# Fitting a minibinder to an AraC-type arabinose-binding/dimerisation domain

A β-sheet lined with leucine, isoleucine and aromatic residues poses a chemical problem: a partner must cover its greasy side chains without stranding nearby polar groups away from water. Here that surface belonged to an AraC-type arabinose-binding/dimerisation domain-containing protein, and the partner was a 69-residue minibinder.

Target sequence: MLDIILRHFESPDETREFSKGRFDIVTVGGTTLGKASYQPGWKWSVDIGPAIGETYCSVEHLGLVLAGHATAAFQDGRVYDLTEGTIFYIPPEPHDSWVVGEDPYVSLHFLGAGSYAR

Starting binder: GPPPLSDEQLADAFLIFIELVVRRGSLSEREFAEEARRRAGIDDDDEVRYLLTAEGKRAMFRAWQRANQ

The two are predicted to dock like this:
Amino acid sequence: MLDIILRHFESPDETREFSKGRFDIVTVGGTTLGKASYQPGWKWSVDIGPAIGETYCSVEHLGLVLAGHATAAFQDGRVYDLTEGTIFYIPPEPHDSWVVGEDPYVSLHFLGAGSYAR
Amino acid sequence: GPPPLSDEQLADAFLIFIELVVRRGSLSEREFAEEARRRAGIDDDDEVRYLLTAEGKRAMFRAWQRANQ
């Protein structure tokens, strides 16, 4: 029998704050979910990486973009746009990411949230 | 043991999972199990627990991706 466990991102179990952004984490039973909120000008290798001693992110992601526009950029030069309504899967390969334009970016994260930004 | 979940069940479960997280801003495992049973015929609590693991989430995504090619 599964337990009733309710969590909300407005009252997260943990928040990781960094320059121009935050990542809110909730744990529901045996699963962890995240919500990323990034401001214009945010770039992973600038605003998160230095705070945790990394140049690039290597976390596996599965998620959904709720608002705004960001990128996932890989070492071989591939760059993918992440826009509202996109379901994205990012393998655990080194990547950078940045917000595009003047609107805030928001995404939900279904995989990788517990490991993200340490 | 129970038969493996079909691609159709996995893809449906993925959409249910997304809908619940988006609507609630969170997840209720019991609500997910109830909707998975009603909408995808996923009746076993162990199958629901599997779906919420990293491997289960990958499987749901891959099945959804195949269904939307």

Every complex was modelled, so structures and binding outcomes alike were predictions rather than measurements.

At the start, the binder's first and fourth helices lay against target Leu33, Leu62, Ile87, Tyr89, Phe110 and Leu111, while the intervening stretch mainly met the target's N-terminal segment. Each round mutated the incumbent, the best design up to that point.

## Round 1: Phe14→Arg

Introduced into the incumbent, Phe14→Arg produced a large loss in predicted binding. Phe14, in the binder's first helix, had rested against target Leu62 and Ile87; with arginine, the binder could not be placed reliably. Burying a charge among those aliphatic side chains was probably too costly.

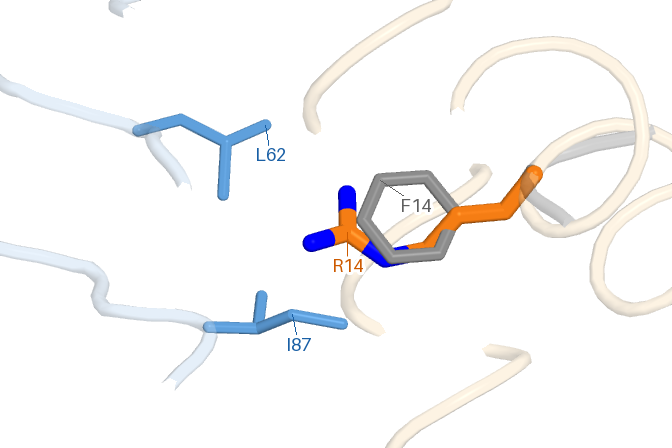
Phe14→Arg overlaid on the earlier pose, with the old side chain gray, the new one orange, and target Leu62 and Ile87 blue. These views use one predicted model apiece and draw its polar contacts as dashes; only those that persist from model to model count as bonds in the text.

## Round 2: Ile18→Ala and Lys57→Leu

The Ile18→Ala and Lys57→Leu mutations sharply reduced predicted affinity, leaving no dependable complex. Binder Ile18 had touched target Phe110. Lys57, in the binder's fourth helix, had hydrogen-bonded to target Thr31 and the Phe110 backbone while leaning on Leu111. Alanine has less reach and leucine's side chain cannot hydrogen-bond, so either could have been responsible.

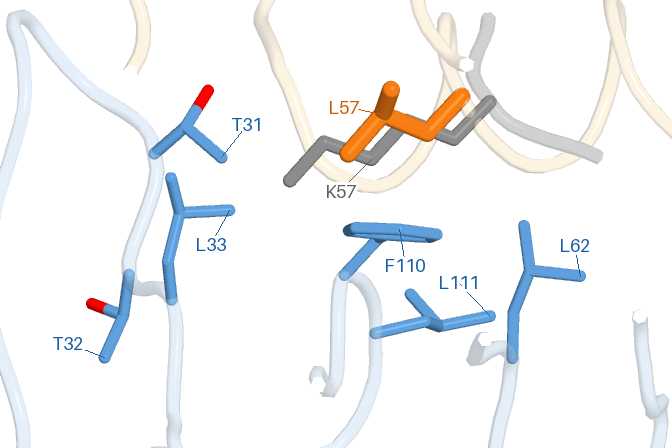
Lys57→Leu among target Thr31, Thr32, Phe110 and Leu111.

## Round 3: Val21→Met

With Val21→Met in place, the modelled binder appeared to fall far short of the incumbent. Its first-helix valine had nestled against target Leu33 and Phe110, whereas the mutant's placement was uncertain. Methionine is also hydrophobic, which suggested that length or shape was the difficulty.

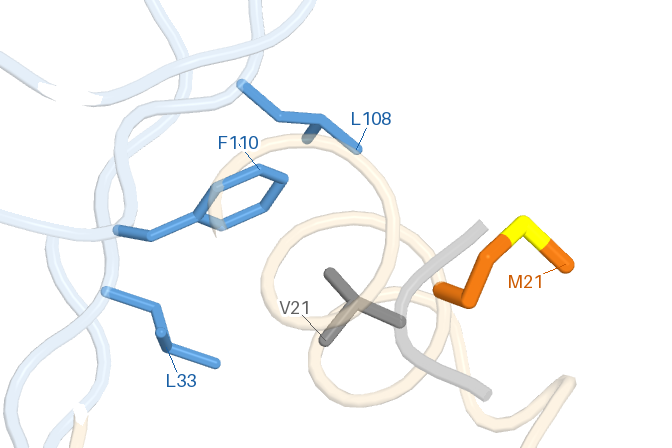
Val21→Met overlaid on the earlier pose, beside target Leu33, Leu108 and Phe110.

## Round 4: Arg49→Leu and Lys57→Tyr

Consider Arg49→Leu with Lys57→Tyr, which greatly worsened computed binding and gave no trustworthy arrangement. Arg49, in the binder's third helix, had lain against target Leu2. A rigid tyrosine at 57 may have been unable to reproduce lysine's hydrogen bonds, although neither replacement of Lys57 had been made alone.

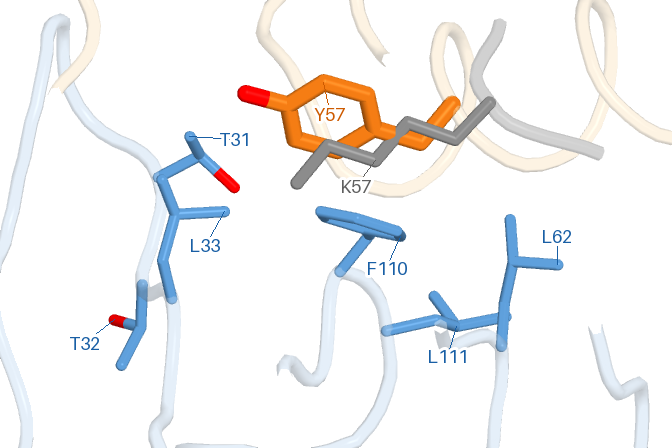
Lys57→Tyr among target Thr31, Thr32, Phe110 and Leu111.

## Round 5: Ile18→Val and Glu19→Asp

With Ile18→Val and Glu19→Asp, predicted association seemed to hold, and the incumbent stayed. Valine still reached target Phe110, and neither acid at binder position 19 made a lasting contact. Binder Phe14 lost its packing against target Leu62, as did Lys57 against target Leu111, without evident net cost.

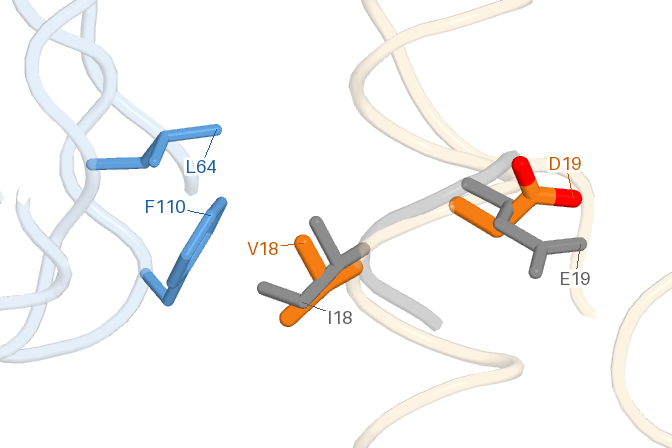
Ile18→Val and Glu19→Asp, with target Leu64 and Phe110.

## Round 6: Val21→Asn and Gly25→Val

Introduced together, Val21→Asn and Gly25→Val produced a steep loss in predicted binding, with no well-defined complex. Asparagine brought a polar amide to a hydrophobic contact. Gly25, in a binder loop, had shared a main-chain hydrogen bond with target Phe9, and valine may have resisted the necessary conformation. The two effects could not be separated.

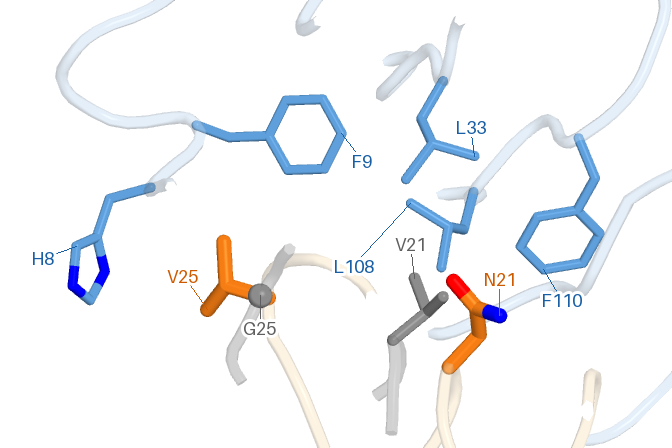
Val21→Asn and Gly25→Val near target His8, Phe9, Leu33 and Phe110.

## Round 7: Arg24→Asn and Ala54→Asp

The Arg24→Asn and Ala54→Asp mutations enhanced predicted affinity, and both were carried forward. Binder position 24, ending the first helix, no longer held a steady hydrogen bond from its backbone to target His8. In the fourth helix, Asp54 settled against target Leu111, which alanine had only grazed. That fuller contact may have helped, but neither mutation was isolated.

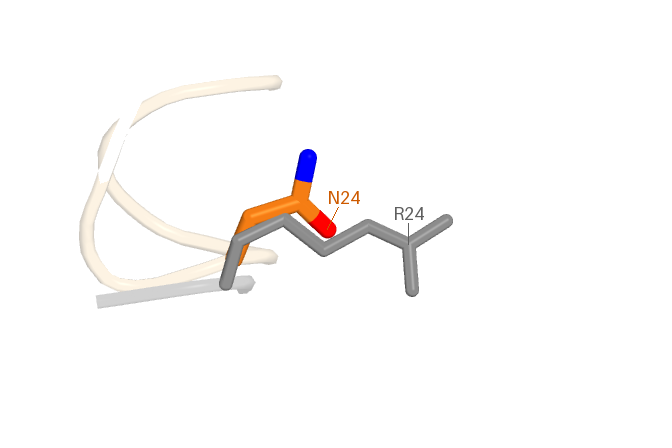
Arg24→Asn, with no target residue near enough to draw.

## Round 8: Asp54→Pro

With Asp54→Pro in place, the binder was predicted to underperform the new incumbent by a wide margin. Contact with target Leu111 became marginal again. Alanine had made similarly little contact, so proline, which lacks a backbone NH, may also have disturbed the fourth helix.

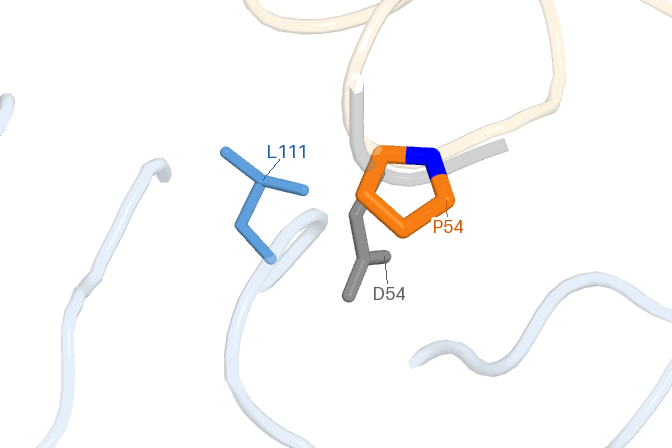
Asp54→Pro beside target Leu111.

## Round 9: Ser28→Thr

Consider Ser28→Thr, which made computed binding much worse. Serine, in the binder's short strand, had no persistent partner; threonine brushed target Val28, and binder Lys57 gained packing against target Phe110. These contacts did not explain the loss.

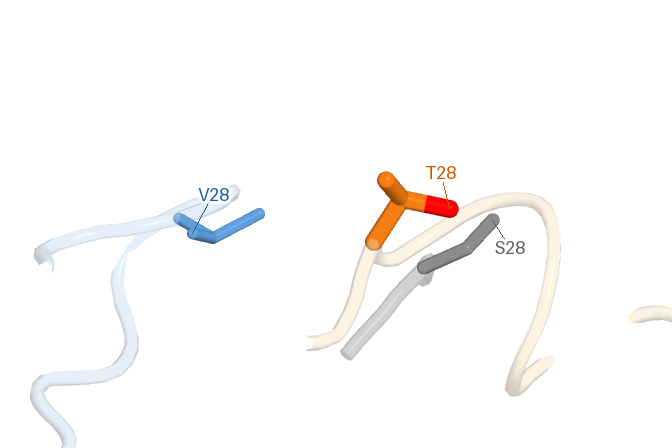
Ser28→Thr beside target Val28.

## Round 10: Ser28→Asp and Asn68→Gln

With Ser28→Asp and Asn68→Gln, modelled association seemed to improve, and the pair entered the incumbent. Neither the strand position nor position 68, late in the fourth helix, engaged the target consistently before or after. The contacts therefore offered no reason for the gain, and neither mutation could claim it alone.

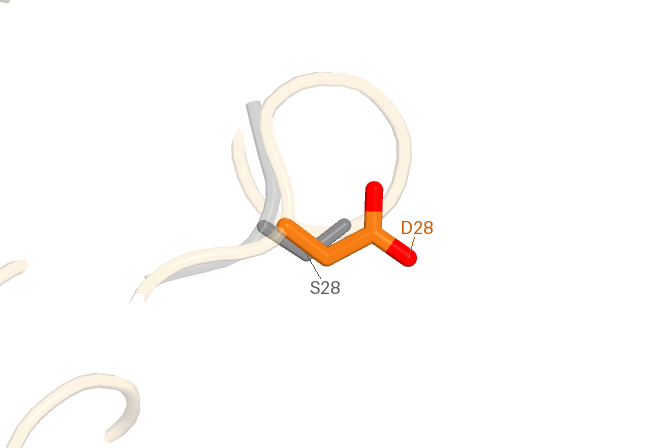
Ser28→Asp, with no target residue within drawing distance.

## Round 11: Ser6→Thr and Gln65→Glu

Introduced into the incumbent, Ser6→Thr and Gln65→Glu produced a loss in predicted binding. These positions, in the binder's opening loop and fourth helix, lacked stable target contacts in either form. Binder Ser26 gained packing against target Arg7, leaving the decline unexplained.

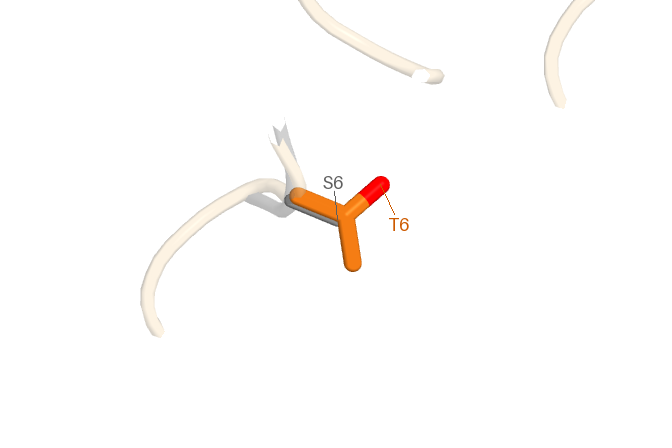
Ser6→Thr, with no target residue close enough to show.

## Round 12: Glu31→Asp

The Glu31→Asp mutation reduced predicted affinity and was discarded. Neither residue, in the binder's second helix, held a target contact. Aspartate generally favors helices less than glutamate, but the interface itself revealed no cause.

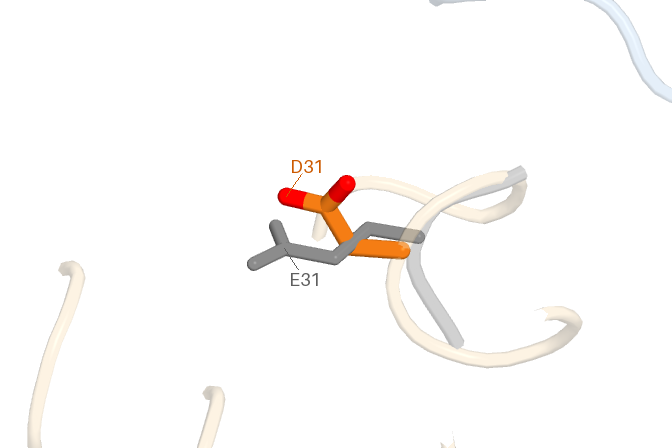
Glu31→Asp, with no target residue in drawing range.

## Round 13: Ser26→Gly

With Ser26→Gly in place, the modelled binder appeared to outbind the incumbent and replaced it. Serine, in the binder's strand, had skimmed target Leu33; glycine lightly touched target Arg7, His8 and Phe9. The larger change came next door, where binder Leu27 gained a main-chain hydrogen bond with target Arg7 and packing against Val28 and Leu33. Glycine's small size and conformational freedom plausibly let the strand settle against the target, so that removing one side chain put its neighbor to work.

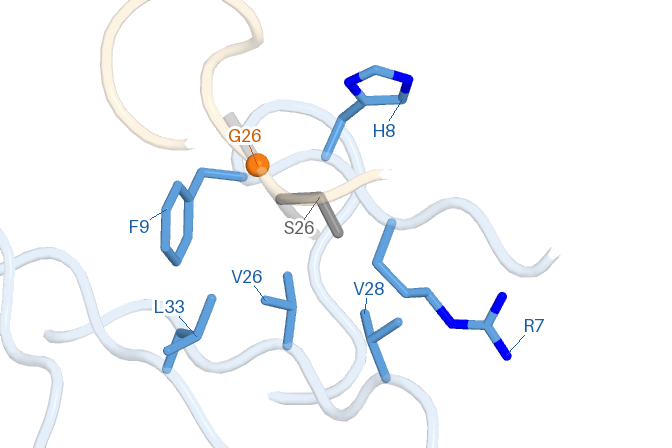
Ser26→Gly among target Arg7, His8, Phe9, Val28 and Leu33.

## Round 14: Phe14→Tyr and Ile18→Leu

Consider Phe14→Tyr with Ile18→Leu, which severely worsened predicted binding and left the binder's position unresolved. Binder Phe14 had covered target Leu62 and Ile87, while Ile18 spanned target Ile87 and Phe110. A buried hydroxyl, altered branching, or both might have spoiled that fit.

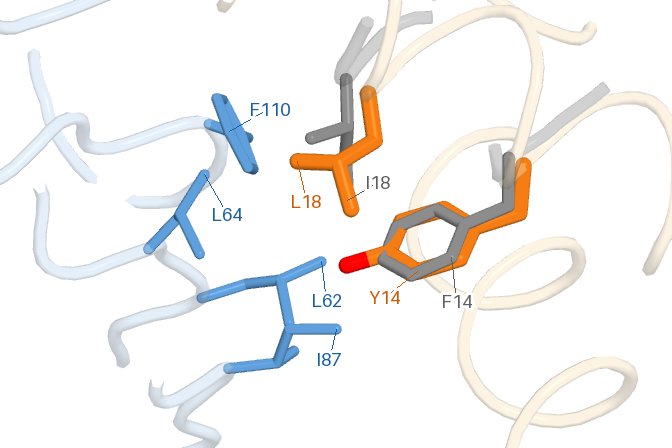
Phe14→Tyr and Ile18→Leu near target Leu62, Leu64, Ile87 and Phe110.

## Round 15: Pro4→Asp and Ile18→Val

With Pro4→Asp and Ile18→Val, computed association seemed to hold, and neither was adopted. Position 4, in the binder's opening loop, remained without a regular partner. Val18 gave up target Ile87 but retained Phe110, perhaps the more important contact for this position.

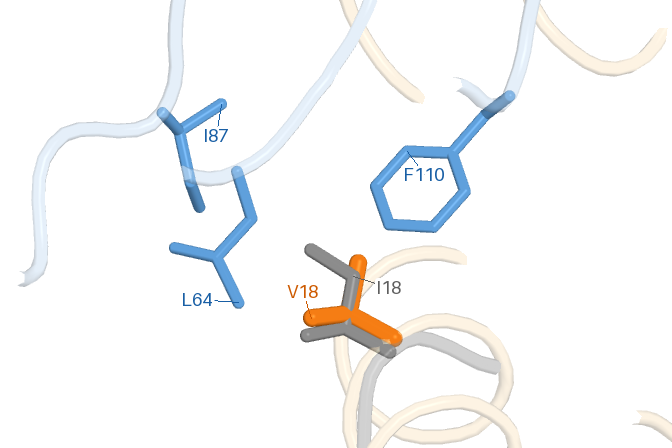
Ile18→Val near target Leu64, Ile87 and Phe110.

## Round 16: Ile18→Val

Introduced alone, Ile18→Val produced no net change in predicted binding, so isoleucine stayed. Valine again kept only target Phe110. Binder Asp45 lost its hydrogen bond to the target's Met1 backbone and its packing against Leu2, and binder Lys57 lost its bond to the target's Thr32 backbone. Even so, the smaller β-branched side chain apparently sufficed.

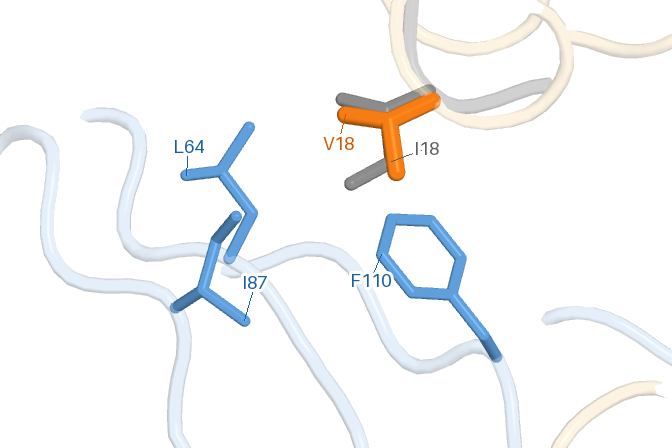
Ile18→Val alone, with target Leu64, Ile87 and Phe110.

## Round 17: Glu19→Asp

The Glu19→Asp mutation was essentially neutral for predicted affinity and was not retained. This first-helix position kept its charge and still made no sustained target contact, consistent with round 5.

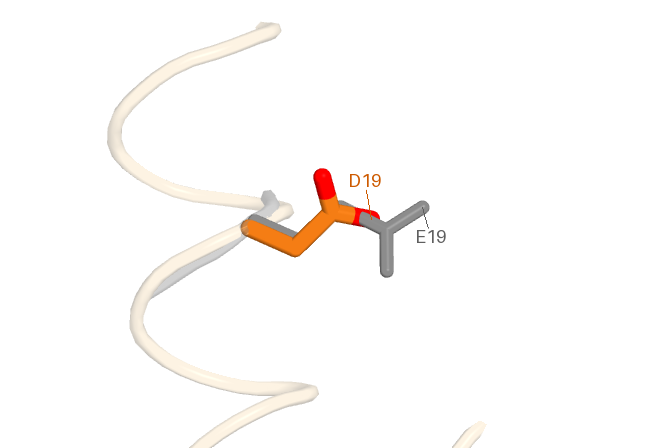
Glu19→Asp, with no target residue close enough to appear.

## Round 18: Glu31→Asp

With Glu31→Asp in place, now alongside Gly26, the modelled binder appeared to match the incumbent, which stayed. Position 31 again had no steady partner. The contacts did not show why a mutation unfavorable in round 12 was tolerated in this background.

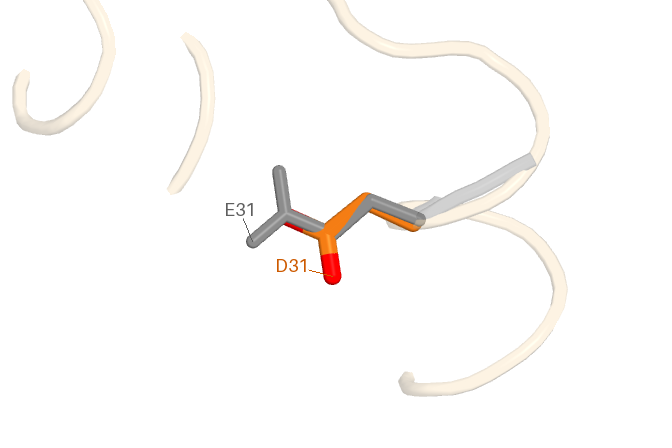
Glu31→Asp, with no target residue near enough to include.

## The resulting design

The best design overall emerged in round 13 and carried Arg24→Asn, Ser26→Gly, Ser28→Asp, Ala54→Asp and Asn68→Gln. It was predicted to bind far better than the start, with a confidently modelled interface. In this final model, binder Asp28 lay against target Leu6 and the Asn24 backbone hydrogen-bonded to target His8, although neither contact had been steady when those mutations entered.

Final binder: GPPPLSDEQLADAFLIFIELVVRNGGLDEREFAEEARRRAGIDDDDEVRYLLTDEGKRAMFRAWQRAQQ

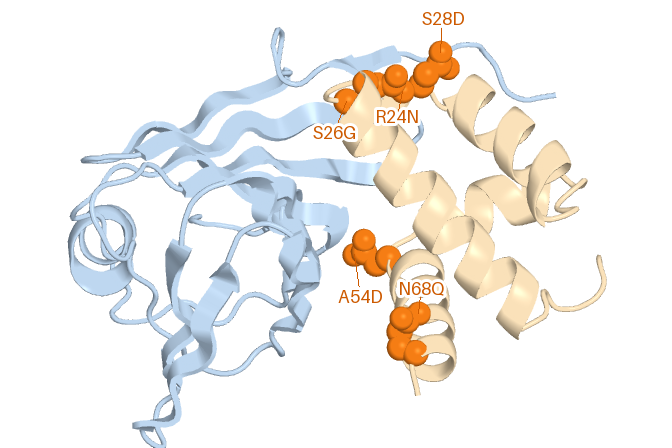
The whole final complex, with the target pale blue, the binder pale orange, and side chains differing from the start as orange spheres.

## What this target wants from a binder

The predictions favored a closely fitted hydrophobic first helix: phenylalanine at 14 against target Leu62 and Ile87, with isoleucine or valine at 18 and compact valine at 21 against target Phe110. Binder Phe17, Phe61 and Trp64 extended this cover, Asp45 held the target's N-terminal backbone, and Arg58 formed a salt bridge with target Glu60, though none of these was varied.

Around that core, the models favored Lys57 for hydrogen bonds to target Thr31 and nearby backbone, and Asp54 against target Leu111. They also preferred glycines at 25 and 26, with binder Gly25 and Leu27 pairing with the main chain of target Phe9 and Arg7. Asn24 with Asp54, and Asp28 with Gln68, were supported only as pairs.

The clearest choices to avoid were arginine at 14, methionine at 21, threonine at 28 and proline at 54. Replacing Lys57 or Gly25, or introducing Tyr14, Ala18, Leu18 or Asn21, was disfavored in double mutants, where blame remained uncertain. Predicted binding improved when the hydrophobic core was preserved and its surroundings were adjusted.